# Side-chain choices in a nanobody designed against a cupin type-2 domain-containing protein

Target sequence: MTDGTKNAQKGNDMSESAFDQTFPLGEPNDAYAQYFTGQSYNALLADGSVPVSNITFEPGCRNNWHIHHGTAGGGDQILLCTAGSGWYQADGEEAVSMEPGSAIRVPAGTKHWHGAKADSWFSHVAFITPGEGLRNEWLEPVSDDEYPTRQQNGQNA

Starting nanobody, numbered sequentially like the target: QVQLVESGGGLVQAGGSLKVSCAASGRTISSFNVAWFRQAPGKEREFVSGIRGDGSTYYADSVKGRFTISRDNTKNTVSLQMDSLKPEDTAVYYCAAIPPFYWDITYPDQLPYWGQGTQVTVSS

Predicted structure:
Amino acid sequence: MTDGTKNAQKGNDMSESAFDQTFPLGEPNDAYAQYFTGQSYNALLADGSVPVSNITFEPGCRNNWHIHHGTAGGGDQILLCTAGSGWYQADGEEAVSMEPGSAIRVPAGTKHWHGAKADSWFSHVAFITPGEGLRNEWLEPVSDDEYPTRQQNGQNA
Amino acid sequence: QVQLVESGGGLVQAGGSLKVSCAASGRTISSFNVAWFRQAPGKEREFVSGIRGDGSTYYADSVKGRFTISRDNTKNTVSLQMDSLKPEDTAVYYCAAIPPFYWDITYPDQLPYWGQGTQVTVSS
């Protein structure tokens, strides 16, 4: 009698909207929800002197413009895209596509944002370099007018 | 969704002791970073003491040696024992918390969850 085991393969009947990724989705990012457009999630992967999180963004979701502060070598953010497709943009620069394998170092003091592309989920692992005075300064939302679209990906001279 | 409720405030004579507690509901805060802040009338909210999820503790210079922060995970609480109280310790004491993350908890704008406060009054 193998009733409970005969559907092991069918127990994988996840919907097409399920986002397949290596690290856990985690919990809704309620602590910072006011600083995001759309839904994001946070999974703490490792705690300690250098906390490491997996952050997942639903399509179109992005954080506000913000600045990480820190001294004594601290406050740089490392972003490692592990799944889906997203955007990173520093103030005054064009948005950069992030794909699995992309790695970005955001120096302390840089006004920036990141998030999912309009038609894709996006996940990255993130941590902040240790140091003193580690603080996040949240700024304005990234408006729909500022947010890149697929047409921006097709613009070539 | 975490709600924080402070208790244990009151009136005490200078040199006395008082214990304030922060009880959490909706979610366990056993791994959270938790900080106490205080605000006297007409002053800005200032950091008093903090305890991180890893057990590390921090104190403002003005309270170091007189105040002790502790965590009781069985009660889902963080407490601040305040000894050798002075009139300048008079303030509303606020508990604040965040899941473990990178930011320095001595900055009040880094903490998303706050209680409503408990009044501590130290008479001379």

Every structure and outcome here is a prediction, and each candidate is judged by its computed interface, not by experiment.

## 1. Y113H

The first candidate carries Y113H in CDR3, and the modelled interface deteriorates sharply. In the reference, the best design so far, Y113 rests against target loop residue A31 and hydrogen-bonds to its backbone. Histidine still touches A31 but does not make that bond, perhaps because its shorter side chain cannot reach.

Other contacts change too. Binder D104 loses its backbone-to-backbone hydrogen bond with target L134, and binder Q110 leaves target R135 and N136 for Y35 and W138. The starting design remains the reference.

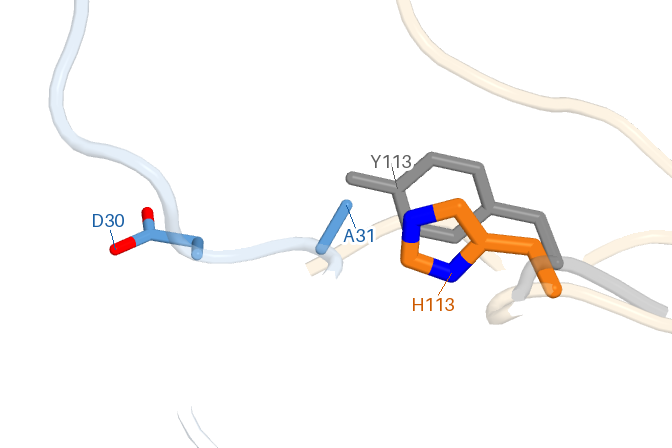
Y113H is shown near target D30 and A31, with the old side chain in gray, the new one in orange and target residues in blue. Throughout, dashed lines are the polar contacts of just the one model drawn; the discussion ignores those that don't recur across predictions.

## 2. Y113K

Lysine at the same position, Y113K, is predicted to be strongly deleterious. The model cannot place this candidate reliably on the target, so there are no new contacts to interpret. A flexible, charged chain is plausibly a poor substitute for a ring that both covers the small, nonpolar A31 and holds a hydroxyl near its backbone.

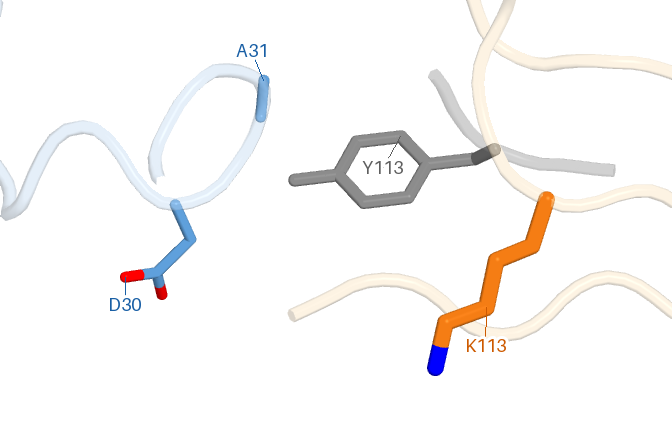
Y113K, laid onto the reference pose, is shown near target D30 and A31.

## 3. Y113S

With Y113S, the nanobody is less likely to bind, by the model. Serine has a hydroxyl, as tyrosine does, but holds it close to the main chain and makes no lasting contact with the target.

The pose shifts. Binder Y102 leaves target P51, F127 and I128 for Y32, while binder P99 meets target Y32 and binder F101 meets target S53. A hydroxyl alone appears insufficient at position 113 without the ring that carries it outward.

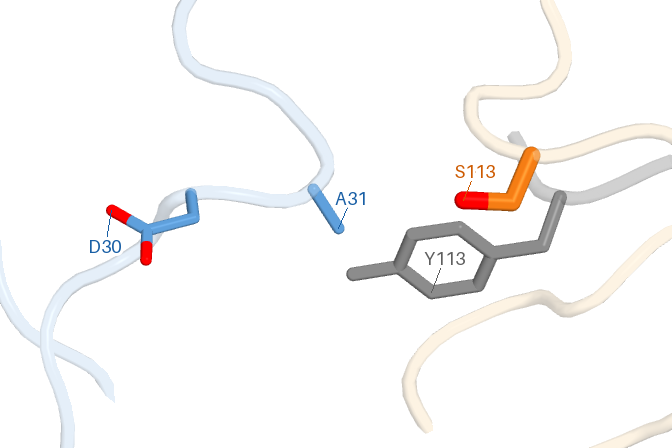
Y113S is shown beside target D30 and A31.

## 4. W103D

The CDR3 mutation W103D is predicted to be deleterious. Tryptophan lies across target H68, I128, L134, R135 and N136, whereas aspartate makes only a hydrogen bond to N136. The pose moves, separating binder Y102 from target P51 and breaking the backbone bond between binder D104 and target L134.

Although target R135 is nearby, no salt bridge forms with the new aspartate. The likely lesson is that this partly hydrophobic surface suits a nonpolar side chain better than a short, charged one.

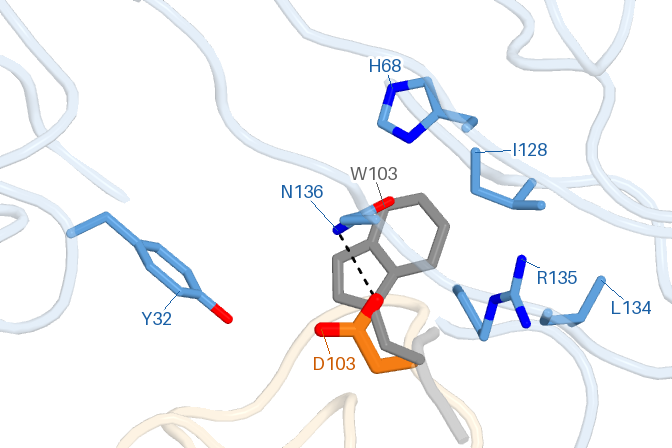
W103D is shown among target Y32, H68, I128, L134, R135 and N136.

## 5. Y107W

When CDR3 receives Y107W, the modelled interface deteriorates. Tyrosine lies against target G133 and R135, and tryptophan keeps only the R135 contact. Binder R52 gains a hydrogen bond to the backbone of target G48, but the candidate still falls short of the reference.

Aromatic rings often sit well against arginine. The wider, rigid indole may simply fit this spot less comfortably, though the contacts do not establish the cause.

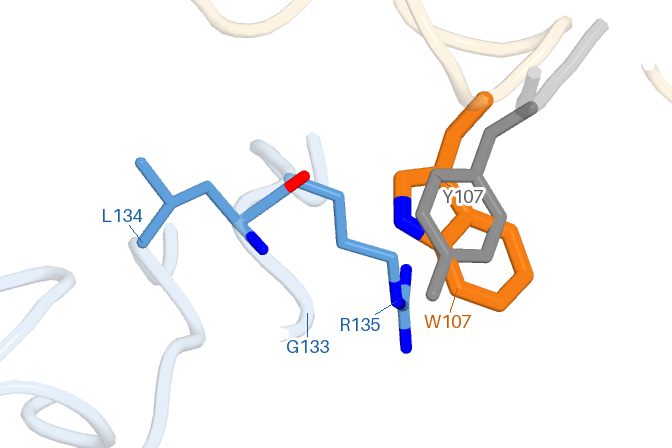
Y107W is shown with target G133, L134 and R135.

## 6. D109R

Reversing a CDR3 charge with D109R gives a candidate that is less likely to bind, by the model. Aspartate forms a salt bridge with target R135, while arginine finds no stable partner. In the shifted pose, binder Y102 leaves target P51, F127 and I128, touches Y32 and hydrogen-bonds to N42. Binder D104 comes against target R135.

Repulsion between the new arginine and target R135 could contribute. With so much moving at once, however, the loss cannot be assigned to the salt bridge alone.

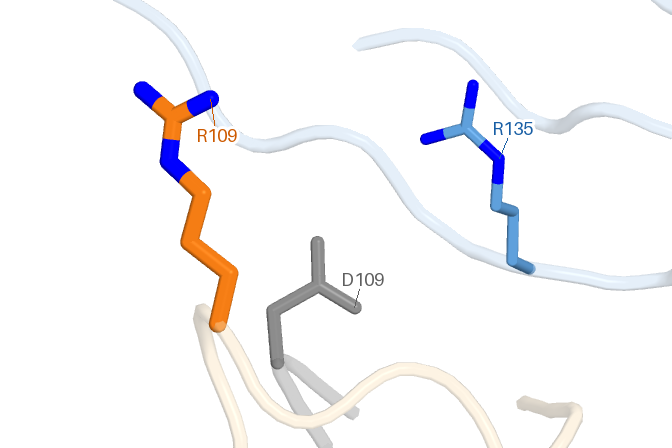
D109R is shown next to target R135.

## 7. Y113Q

The mutation Y113Q is predicted to be strongly deleterious, and the model settles on no dependable arrangement of the complex. Glutamine can donate and accept hydrogen bonds, but it lacks the flat, rigid surface that tyrosine presents to target A31. Hydrogen-bonding capacity in itself seems not to be enough here.

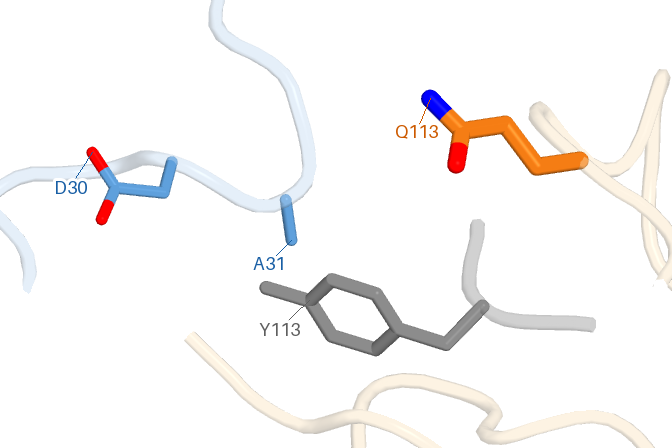
Y113Q is overlaid on the reference pose, with target D30 and A31.

## 8. F101M

In CDR3, F101M is predicted to be neutral. Phenylalanine touches target Y32, and methionine does the same. Both side chains are large and hydrophobic, which suggests that this contact calls for nonpolar surface more than for an aromatic ring. Since the candidate offers no advantage, the reference keeps F101.

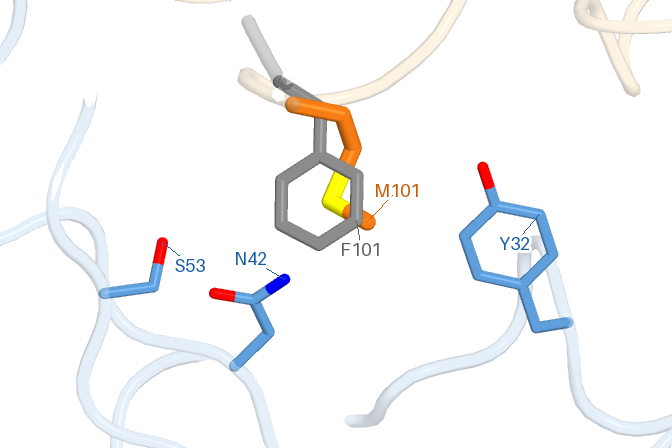
F101M is shown with target Y32, N42 and S53.

## 9. D109Y

With D109Y, the modelled interface is about as good as that of the reference. The salt bridge to target R135 disappears, and tyrosine makes no consistent contact in its place. The pose changes: binder Y102 loses target P51, F127 and I128, binder W103 picks up P51, and binder Q110 lies against target W138 and hydrogen-bonds to its backbone.

These gains may offset the losses. Y102 gives up the same contacts in D109R, so their loss alone does not decide the outcome, and the salt bridge is evidently dispensable in this candidate. The mutation is not carried forward.

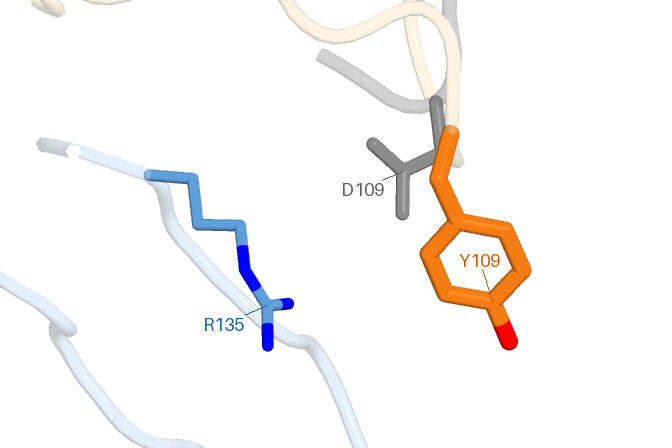
D109Y is shown near target R135.

## 10. Y113R

Y113R makes the nanobody far less likely to bind, by the model, which finds no trustworthy placement for it. Arginine offers length, a planar end group and hydrogen-bond donors, yet it also brings charge and flexibility. Taken with histidine, lysine, serine and glutamine, the result suggests that the site at target A31 favors the particular combination of ring, reach and hydroxyl found in tyrosine.

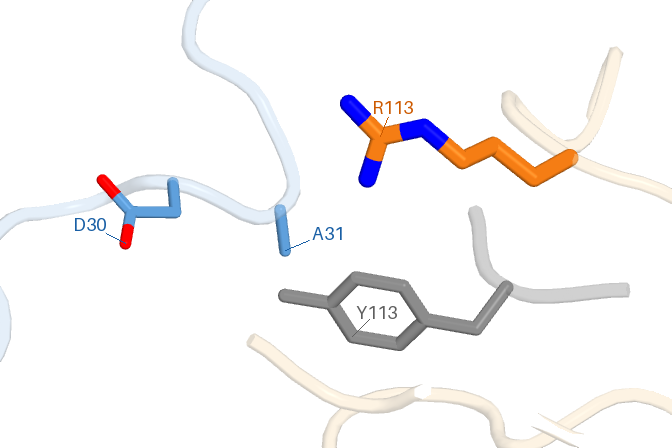
Y113R is superimposed on the reference pose beside target D30 and A31.

## 11. L111Y

With the CDR3 mutation L111Y, the modelled interface improves. Neither leucine nor tyrosine makes sustained contact with the target. The contact gained lies elsewhere, a salt bridge between binder R52 and target D47.

The larger aromatic side chain might support CDR3 or adjust how the nanobody sits, but the contacts do not show how the benefit arises. This candidate becomes the reference, and Y111 is carried forward.

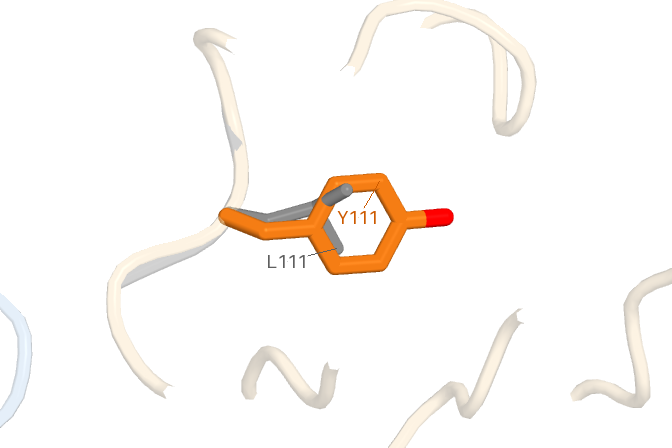
L111Y is shown alone, with no target residue close enough to be drawn.

## 12. Y107R

On the new reference, Y107R is predicted to be neutral. Arginine keeps the contact with target R135 and gives up the one with G133, placing two positive charges close together. Binder D109 loses its salt bridge to R135, binder I98 parts from target Y32, and binder Y102 parts from target I128.

The contacts do not explain why these losses cost so little, although arginine side chains can stack despite their like charges. Tryptophan also loses G133 and fares worse against its own reference, so that contact is unlikely to be decisive. Y107 stays.

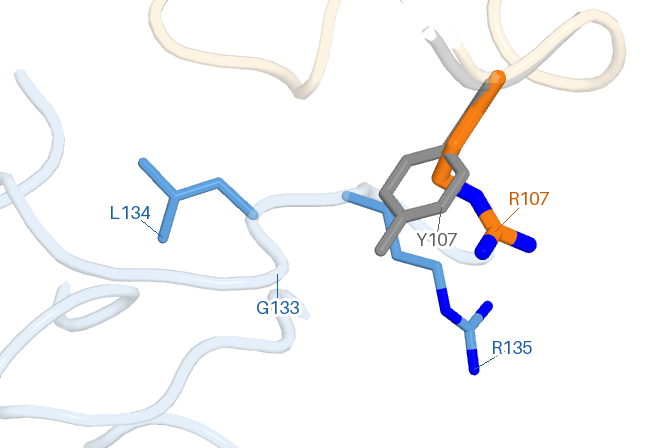
Y107R is shown alongside target G133, L134 and R135.

## 13. D54T

The CDR2 mutation D54T leaves the modelled interface essentially unchanged in quality. Aspartate sits close to another negative charge, target loop residue D47. Threonine removes this pairing and rests against D47, while binder I98 loses its contact with target Y32.

Relieving a like-charge pair sounds helpful, but the repulsion may be weak if water screens it, or the lost contact may cancel the gain. The reference retains D54.

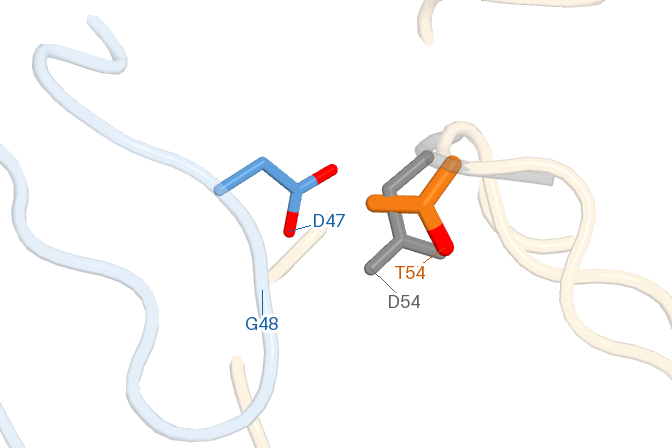
D54T is shown with target D47 and G48.

## 14. D109T

For D109T, the predicted effect is deleterious. Threonine cannot form the salt bridge that aspartate makes with target R135, and it establishes no other persistent contact.

No new contacts appear elsewhere either, in contrast to the neutral D109Y. One reading is that the salt bridge is useful but can be offset by a suitable rearrangement. That comparison is tentative, because the two mutations are made on different references. D109 is kept.

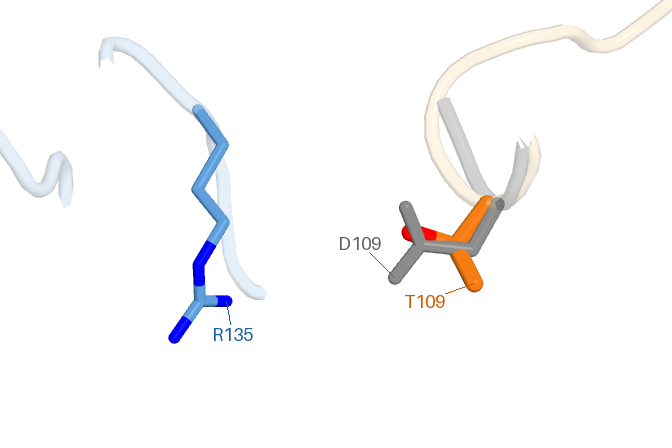
D109T is shown beside target R135.

## 15. Q110Y

Under the CDR3 mutation Q110Y, the modelled interface deteriorates severely. In the reference, glutamine lies along target strand residues R135 and N136 and hydrogen-bonds to the backbone of N136. With tyrosine, the model yields no reliable complex.

A slender, flexible amide is well suited to reaching an exposed backbone, and a bulky ring probably cannot adopt the same geometry. The candidate is set aside.

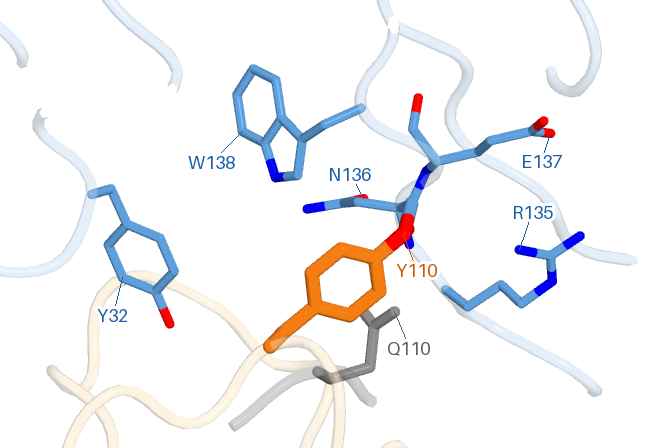
Q110Y is shown with target Y32, R135, N136, E137 and W138.

## 16. W103L

The candidate with W103L is more likely to bind, by the model. Leucine touches only target R135, giving up the contacts that tryptophan makes with H68, I128, L134 and N136. Binder D54 now meets target G48, and binder P100 meets target P51. The salt bridge from binder R52 to target D47 is lost, as is the contact between binder I98 and target Y32.

A smaller hydrophobic side chain may let the neighboring residues settle more favorably. Aspartate is also smaller yet is predicted to be deleterious here, so nonpolar character seems to matter as well as size. A residue with many neighbors is not necessarily the best fit. This candidate becomes the reference.

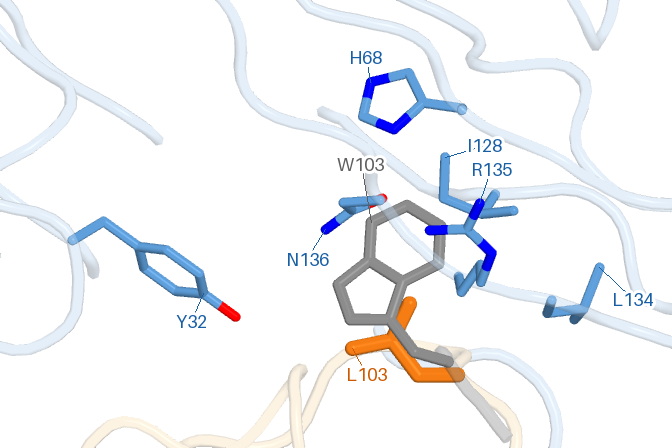
W103L is shown among target Y32, H68, I128, L134, R135 and N136.

## What the target favors

The best design combines L111Y and W103L. Its modelled interface is far better than that of the starting nanobody and is predicted with confidence.

Final sequence: QVQLVESGGGLVQAGGSLKVSCAASGRTISSFNVAWFRQAPGKEREFVSGIRGDGSTYYADSVKGRFTISRDNTKNTVSLQMDSLKPEDTAVYYCAAIPPFYLDITYPDQYPYWGQGTQVTVSS

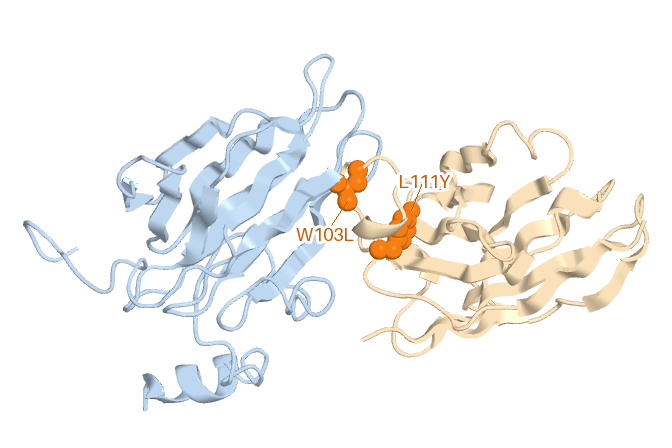
The whole final complex is shown with the target in pale blue, the binder in pale orange and the side chains that differ from the start as orange spheres.

CDR3 carries most of the predicted interface. At the target's A31 loop, the predictions favor tyrosine at binder position 113, touching A31 and hydrogen-bonding to its backbone, with binder P99 and P112 alongside. Every polar or charged replacement tried there does worse.

Along target G133 to N136, they favor glutamine at binder position 110 for its backbone hydrogen bond, and a moderately sized hydrophobic residue, leucine, at 103. Binder D104 pairs backbone to backbone with target L134. Tyrosine suits position 107, where arginine is tolerated. Aspartate is a sound choice at 109, although tyrosine matches it in the starting design and its salt bridge is absent from the final complex.

Between these regions, binder P100, F101 and Y102 cover a largely nonpolar surface that includes target L44, P51, I128, P130 and L134. Only position 101 is varied, and it accepts methionine in the starting design. Tyrosine at 111 is favored without touching the target.

The predictions argue against replacing binder Y113, and against aspartate at 103, tryptophan at 107, arginine or threonine at 109, and tyrosine at 110.